Q: What is the target?

A: It is a tetratricopeptide repeat protein from Aeromonas, possibly just one domain of it. The binder is a 117-residue nanobody.

Q: The sequences follow, each numbered sequentially rather than by an antibody scheme.

Target: MEKDVGLFGELKGLAQLVGIGDVAKLVGEAAVETVTGKPIANERKELPSHAQAYAEKQYQLAMVTTERKQAMALLLDAAQLGHIEAQYQLGVQHQLNFDEINNAWIAANWYRRAAEQGHAMAQFSLAEMYHNGEGVNHDNKHAVKWYLLAAQKGLVEAQSSLAHMYVKGFGVNKDLPQAIFWYQKAAAQGDNNALDYLSRLR

Starting nanobody: QVQLQESGGGLVQAGGSLRLSCKASGIDLRYYRNTWYRQAPGKERELVALITSSGLTKTVDSVKGRFTISRDNVQNTVYLEMNNLKPEDTAVYYCNARRFASGDDYWGQGTQVTVSS

Where is the site?

A: It spans several helices and their connecting loops, including the target's L96, F98, E128, N132, E134 and H164, and all three CDRs reach it. Every structure and binding outcome here comes from computed models of the complex, not from measurement.

Q: Round 1 is T52Q in the nanobody's CDR2, where threonine grazes the target's Q95 and L96. What happens?

A: The mutant is a much poorer predicted binder than the starting design, our baseline. It cannot be placed reliably on the target. Glutamine may be too long here, though such light contacts explain little.

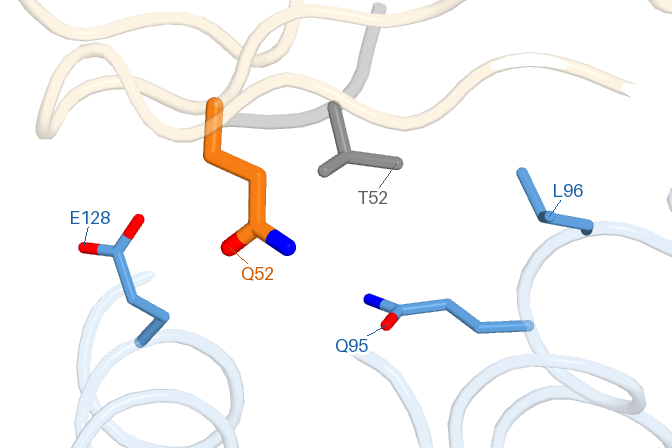
T52Q near the target's Q95, L96 and E128, with the old side chain gray, the new one orange and target residues blue. In every panel, a dashed line is a polar contact in that particular model; the text counts only contacts that most of the models share.

Q: Round 2 is R33L in CDR1. The arginine forms a salt bridge with the target's E134.

A: Leucine makes a far poorer predicted binder, with no dependable model of the complex. Being short and uncharged, it presumably leaves E134 without a partner.

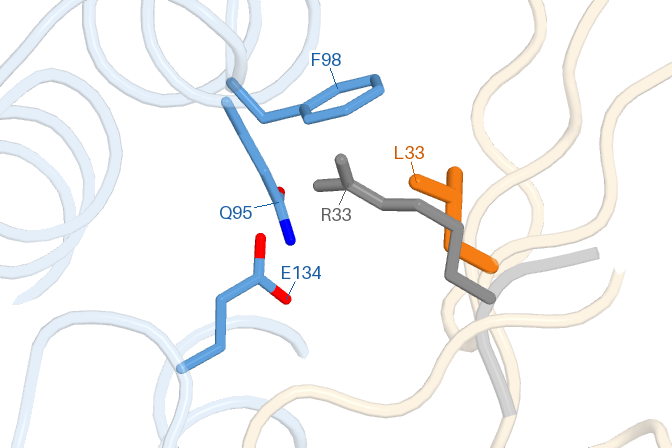
R33L with the target's Q95, F98 and E134.

Q: What about D28S in round 3? This CDR1 aspartate only brushes the target's H164.

A: It is a poorer predicted binder, and its placement is uncertain. Aspartate might help shape the loop, but the contacts give no clear reason.

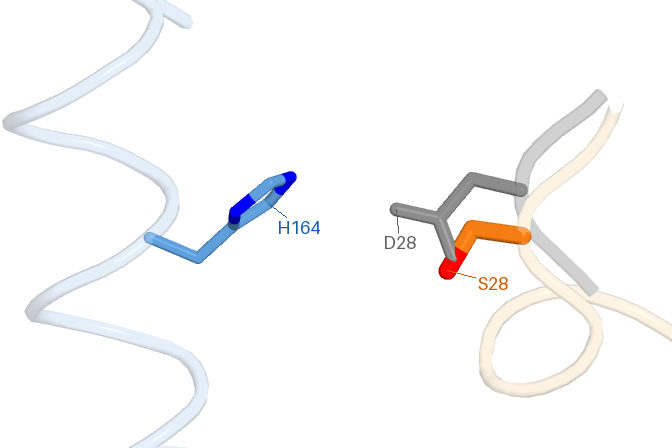
D28S beside the target's H164.

Q: Round 4 brings S53F in CDR2, where serine hydrogen-bonds to the target's E128 and N132.

A: The result is a poorer predicted binder with no settled position. Phenylalanine has no hydroxyl for those bonds, and its ring probably crowds this polar spot.

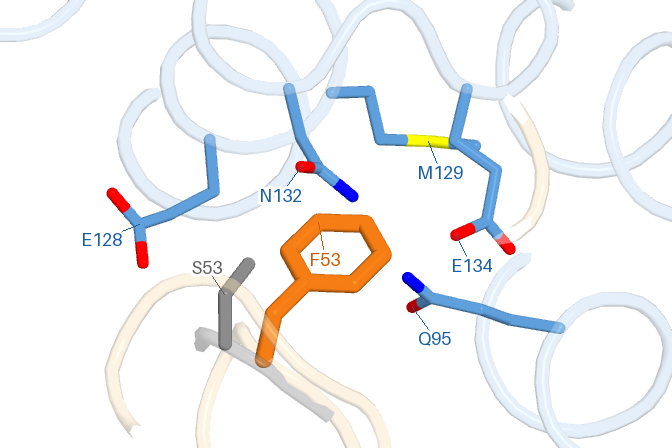
S53F among the target's Q95, E128, M129, N132 and E134.

Q: Round 5 is D28N+S54H. Besides D28's light touch on the target's H164, S54 in CDR2 rests against F124 and E128, with a backbone hydrogen bond to E128.

A: Together they give a much poorer predicted binder, which the model cannot dock with confidence. The lost charge or histidine's bulky ring could be responsible; the pair does not separate them.

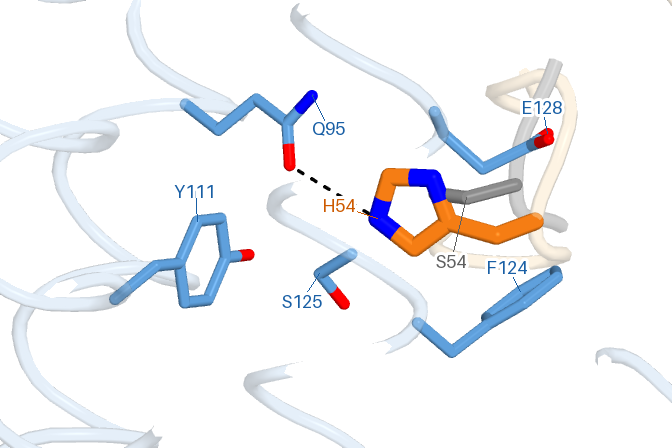
S54H with the target's Q95, Y111, F124, S125 and E128.

Q: In round 6, R30T replaces a CDR1 arginine that lies against the target's H164 and hydrogen-bonds to it.

A: This is a poorer predicted binder, without a trustworthy pose. Threonine can hydrogen-bond too, but likely lacks the reach.

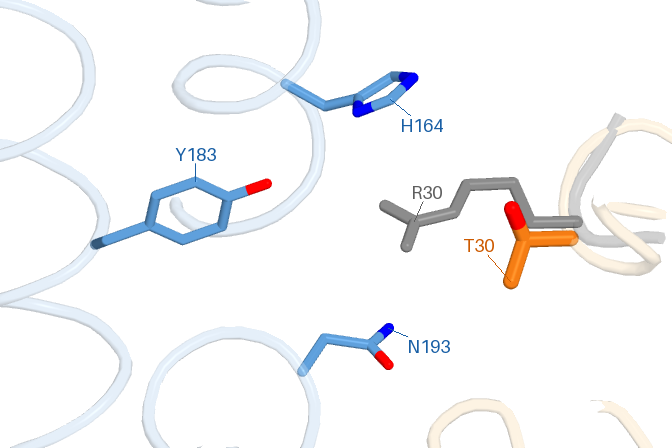
R30T near the target's H164, Y183 and N193.

Q: Round 7 is T52S+A101S. T52 skims the target's Q95 and L96. A101, in CDR3, nestles against N132 and H138 and makes a backbone-to-backbone hydrogen bond with N132.

A: These modest changes yield a far poorer predicted binder, with no reliable placement. One removes a methyl and the other adds a hydroxyl, and this round cannot tell which matters.

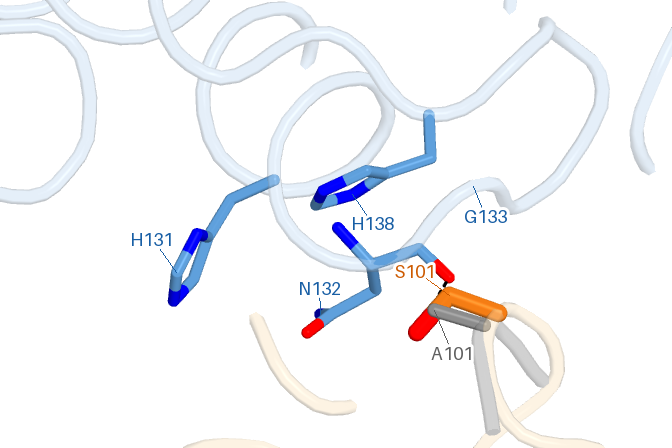
A101S with the target's H131, N132, G133 and H138.

Q: Round 8 is R99F+F100S, both in CDR3. R99 has only faint contact with the target's H131 and N132, while F100 leans on E134.

A: The pair makes a better predicted binder and becomes the baseline. F99 lies against H131 and N132, S100 just grazes N132 and G133, and the nanobody's R33 gains contact with the target's F98. An aromatic ring may be more useful beside the histidine than beside the glutamate, but neither mutation is tested alone.

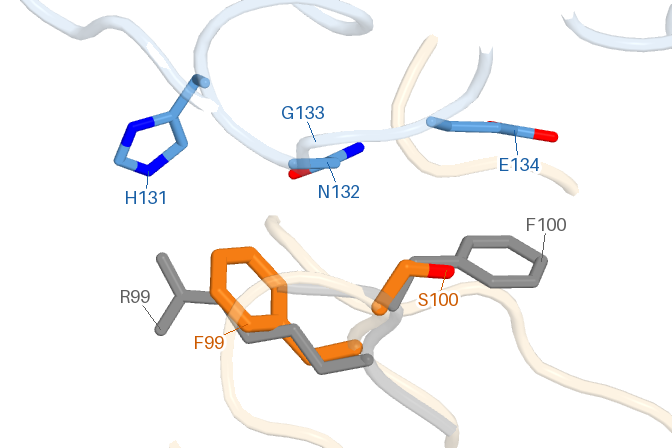
R99F+F100S with the target's H131, N132, G133 and E134.

Q: Round 9 tries S53Y on that baseline. The serine still hydrogen-bonds to the target's E128 and N132.

A: Tyrosine gives a poorer predicted binder. It rests on E128, N132 and E134 and hydrogen-bonds to E134, but serine's bonds are gone. Taken with S53F, this suggests that a small polar group suits the spot better than a ring.

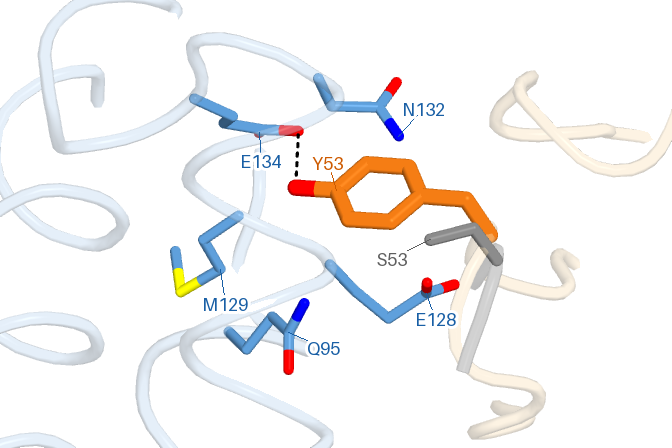
S53Y among the target's Q95, E128, M129, N132 and E134.

Q: Round 10 is A101S alone. Alanine still sits against the target's N132 and H138, its backbone bonded to that of N132.

A: It is a much poorer predicted binder, and no convincing complex emerges. Serine could make the same backbone bond, so its hydroxyl probably fits badly in this close approach. That may account for round 7 without implicating T52S.

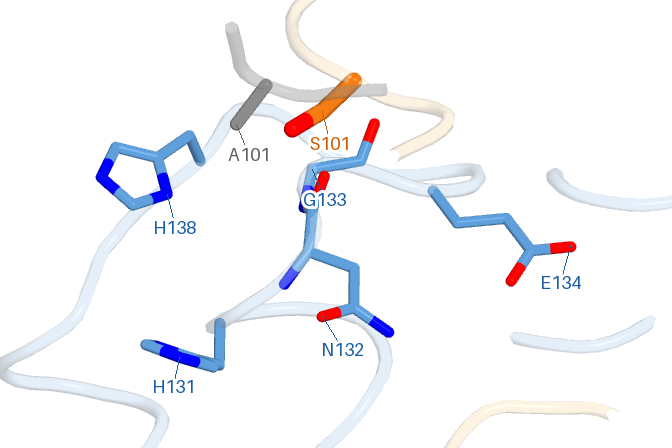
A101S laid onto the earlier design's pose, with the target's H131, N132, G133, E134 and H138.

Q: How does L56F fare in round 11? This CDR2 leucine lies against the target's V92 and L96.

A: A far poorer predicted binder results, its position unresolved. Both side chains are hydrophobic, so shape is the likely issue: a rigid ring may not fit where leucine does.

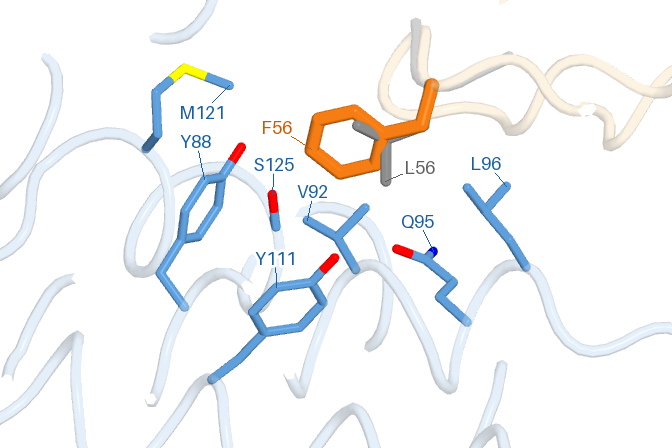
L56F near the target's Y88, V92, Q95, L96 and Y111.

Q: Round 12 is S54T, with serine resting against the target's F124 and E128.

A: That makes a poorer predicted binder. Threonine keeps those contacts and adds S125. Elsewhere, the nanobody's Y31 loses its contact with H131 and its hydrogen bond to H164, and framework residue V74 parts from the target's D196. Branching so near the backbone may nudge the nanobody out of position.

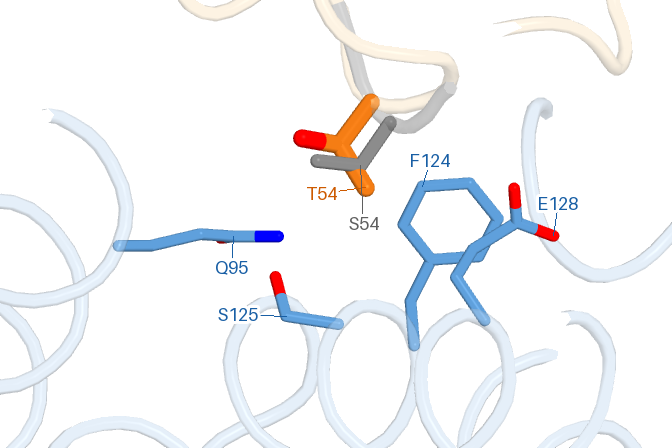
S54T with the target's Q95, F124, S125 and E128.

Q: Round 13 combines R33W+K58F. R33 touches the target's F98 and pairs with E134. K58, in CDR2, runs along L96 and hydrogen-bonds to its backbone.

A: The combination is a much poorer predicted binder, lacking a credible pose. Both positive charges give way to bulky rings. Losing the salt bridge would fit the R33L result, but K58F's share is unknown.

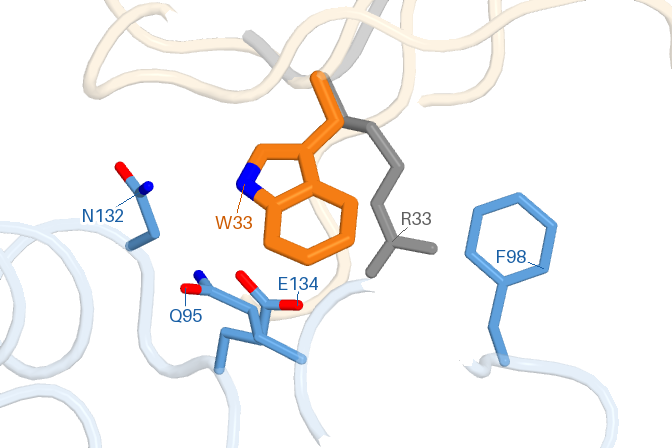
R33W laid onto the earlier design's pose, with the target's Q95, F98, N132 and E134.

Q: Round 14 is Y31L+T52H. Y31, in CDR1, contacts the target's H131 and H164 and hydrogen-bonds to H164. T52 lightly meets Q95 and L96.

A: This one is a far poorer predicted binder, and where it sits is unclear. Leucine gives up a flat ring against the histidines, while histidine adds bulk at 52, as glutamine does. Either could be the cause.

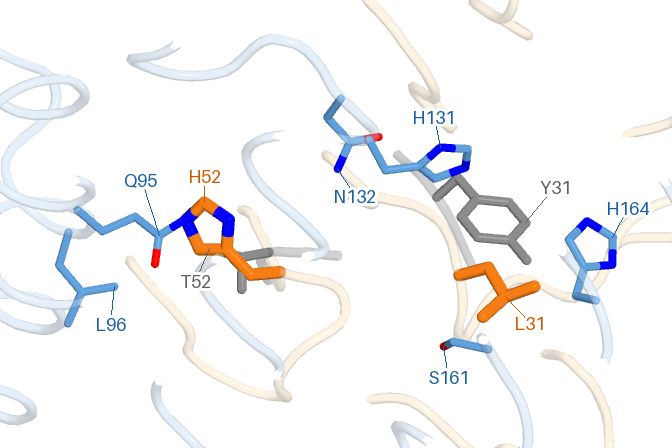
Y31L+T52H with the target's Q95, L96, H131, N132, S161 and H164.

Q: Round 15 is S54N, at the serine beside the target's F124 and E128.

A: Asparagine makes a better predicted binder and joins the baseline. It hydrogen-bonds to Q95 and S125 while lying against F124, S125 and E128. The nanobody's R30 also gains a salt bridge with E128, and L56 gains contact with Q95. The amide seems to reach polar partners without threonine's early branch or histidine's bulk.

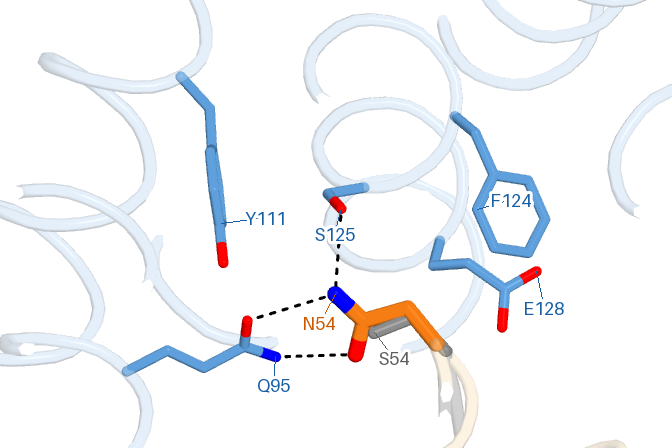
S54N with the target's Q95, Y111, F124, S125 and E128.

Q: Round 16 is L56E+T57D in CDR2. L56 now covers the target's V92, Q95 and L96, while T57 just brushes L96.

A: The acidic pair is a much poorer predicted binder and cannot be positioned with any certainty. Carboxylates are costly to bury against a largely hydrophobic patch, which is a plausible reason, though their separate effects are unknown.

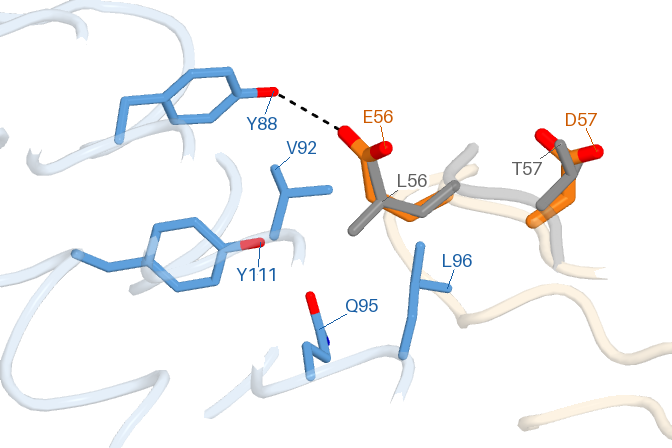
L56E+T57D near the target's Y88, V92, Q95, L96 and Y111.

Q: Round 17 is Y31F. In the current baseline, the tyrosine rests against the target's H164.

A: Dropping the hydroxyl gives a better predicted binder, which becomes the baseline. F31 contacts both H131 and H164. Its neighbor R30 gains a hydrogen bond to the target's S160, losing one to S161 and the salt bridge with E128. The ring appears to be what counts, and may settle against the histidines more easily without the hydroxyl.

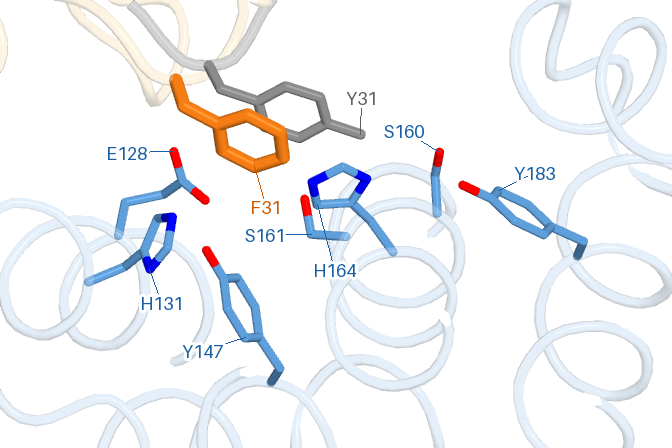
Y31F among the target's E128, H131, Y147, S160, S161 and H164.

Q: Round 18 is L50G+K58R in CDR2. L50 lies against the target's F98, and K58 contacts L96 and hydrogen-bonds to its backbone.

A: It is about as good a predicted binder as the baseline, which stays. G50 hardly reaches F98, but the nanobody's T35 now contacts that ring. R58 keeps lysine's interactions and adds a salt bridge with the target's D99. The gains may offset the loss.

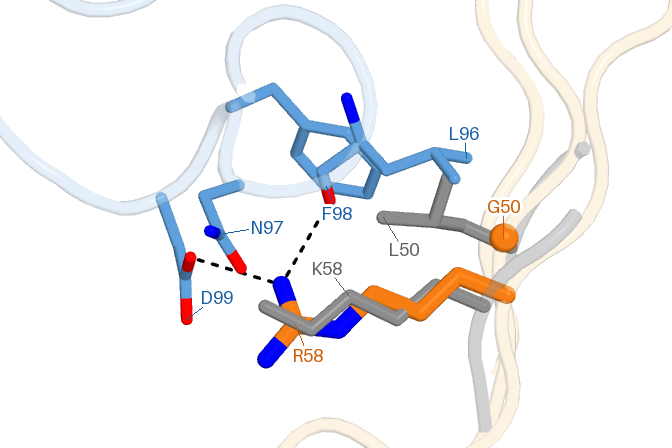
L50G+K58R with the target's L96, N97, F98 and D99.

Q: Which design is best overall?

A: The round 17 design, carrying Y31F+S54N+R99F+F100S. It is a far better predicted binder than the start, and its interface is modelled with confidence.

Final nanobody: QVQLQESGGGLVQAGGSLRLSCKASGIDLRFYRNTWYRQAPGKERELVALITSNGLTKTVDSVKGRFTISRDNVQNTVYLEMNNLKPEDTAVYYCNARFSASGDDYWGQGTQVTVSS

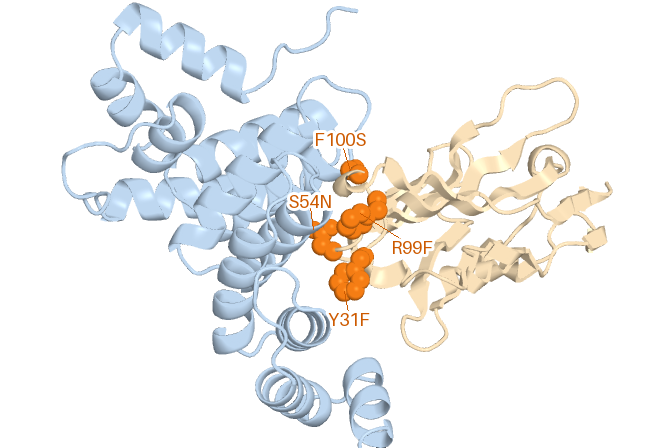
The whole final complex, with the target pale blue, the nanobody pale orange and side chains that differ from the start as orange spheres.

Q: What does this target want from a binder?

A: The predictions favor a polar center flanked by hydrophobic and aromatic contacts. At the center, the nanobody's small S53 hydrogen-bonds to the target's E128 and N132, the amide of N54 reaches Q95 and S125, and the positive R33 pairs with E134.

On one side, the nanobody's aliphatic L56 fits against V92 and L96, while a long basic residue at 58 bonds to the L96 backbone. On the other, F31 sets a ring against H131 and H164, with the long, polar R30 alongside. In CDR3, F99 meets H131 and N132, though its benefit is seen only together with S100, and A101 lets the backbone bond to N132.

The predictions argue against rings at 53 or 56, threonine at 54, serine at 28 or 101, a short residue at 30, extra bulk at 52, an acidic pair at 56 and 57, and removing the charge at 33.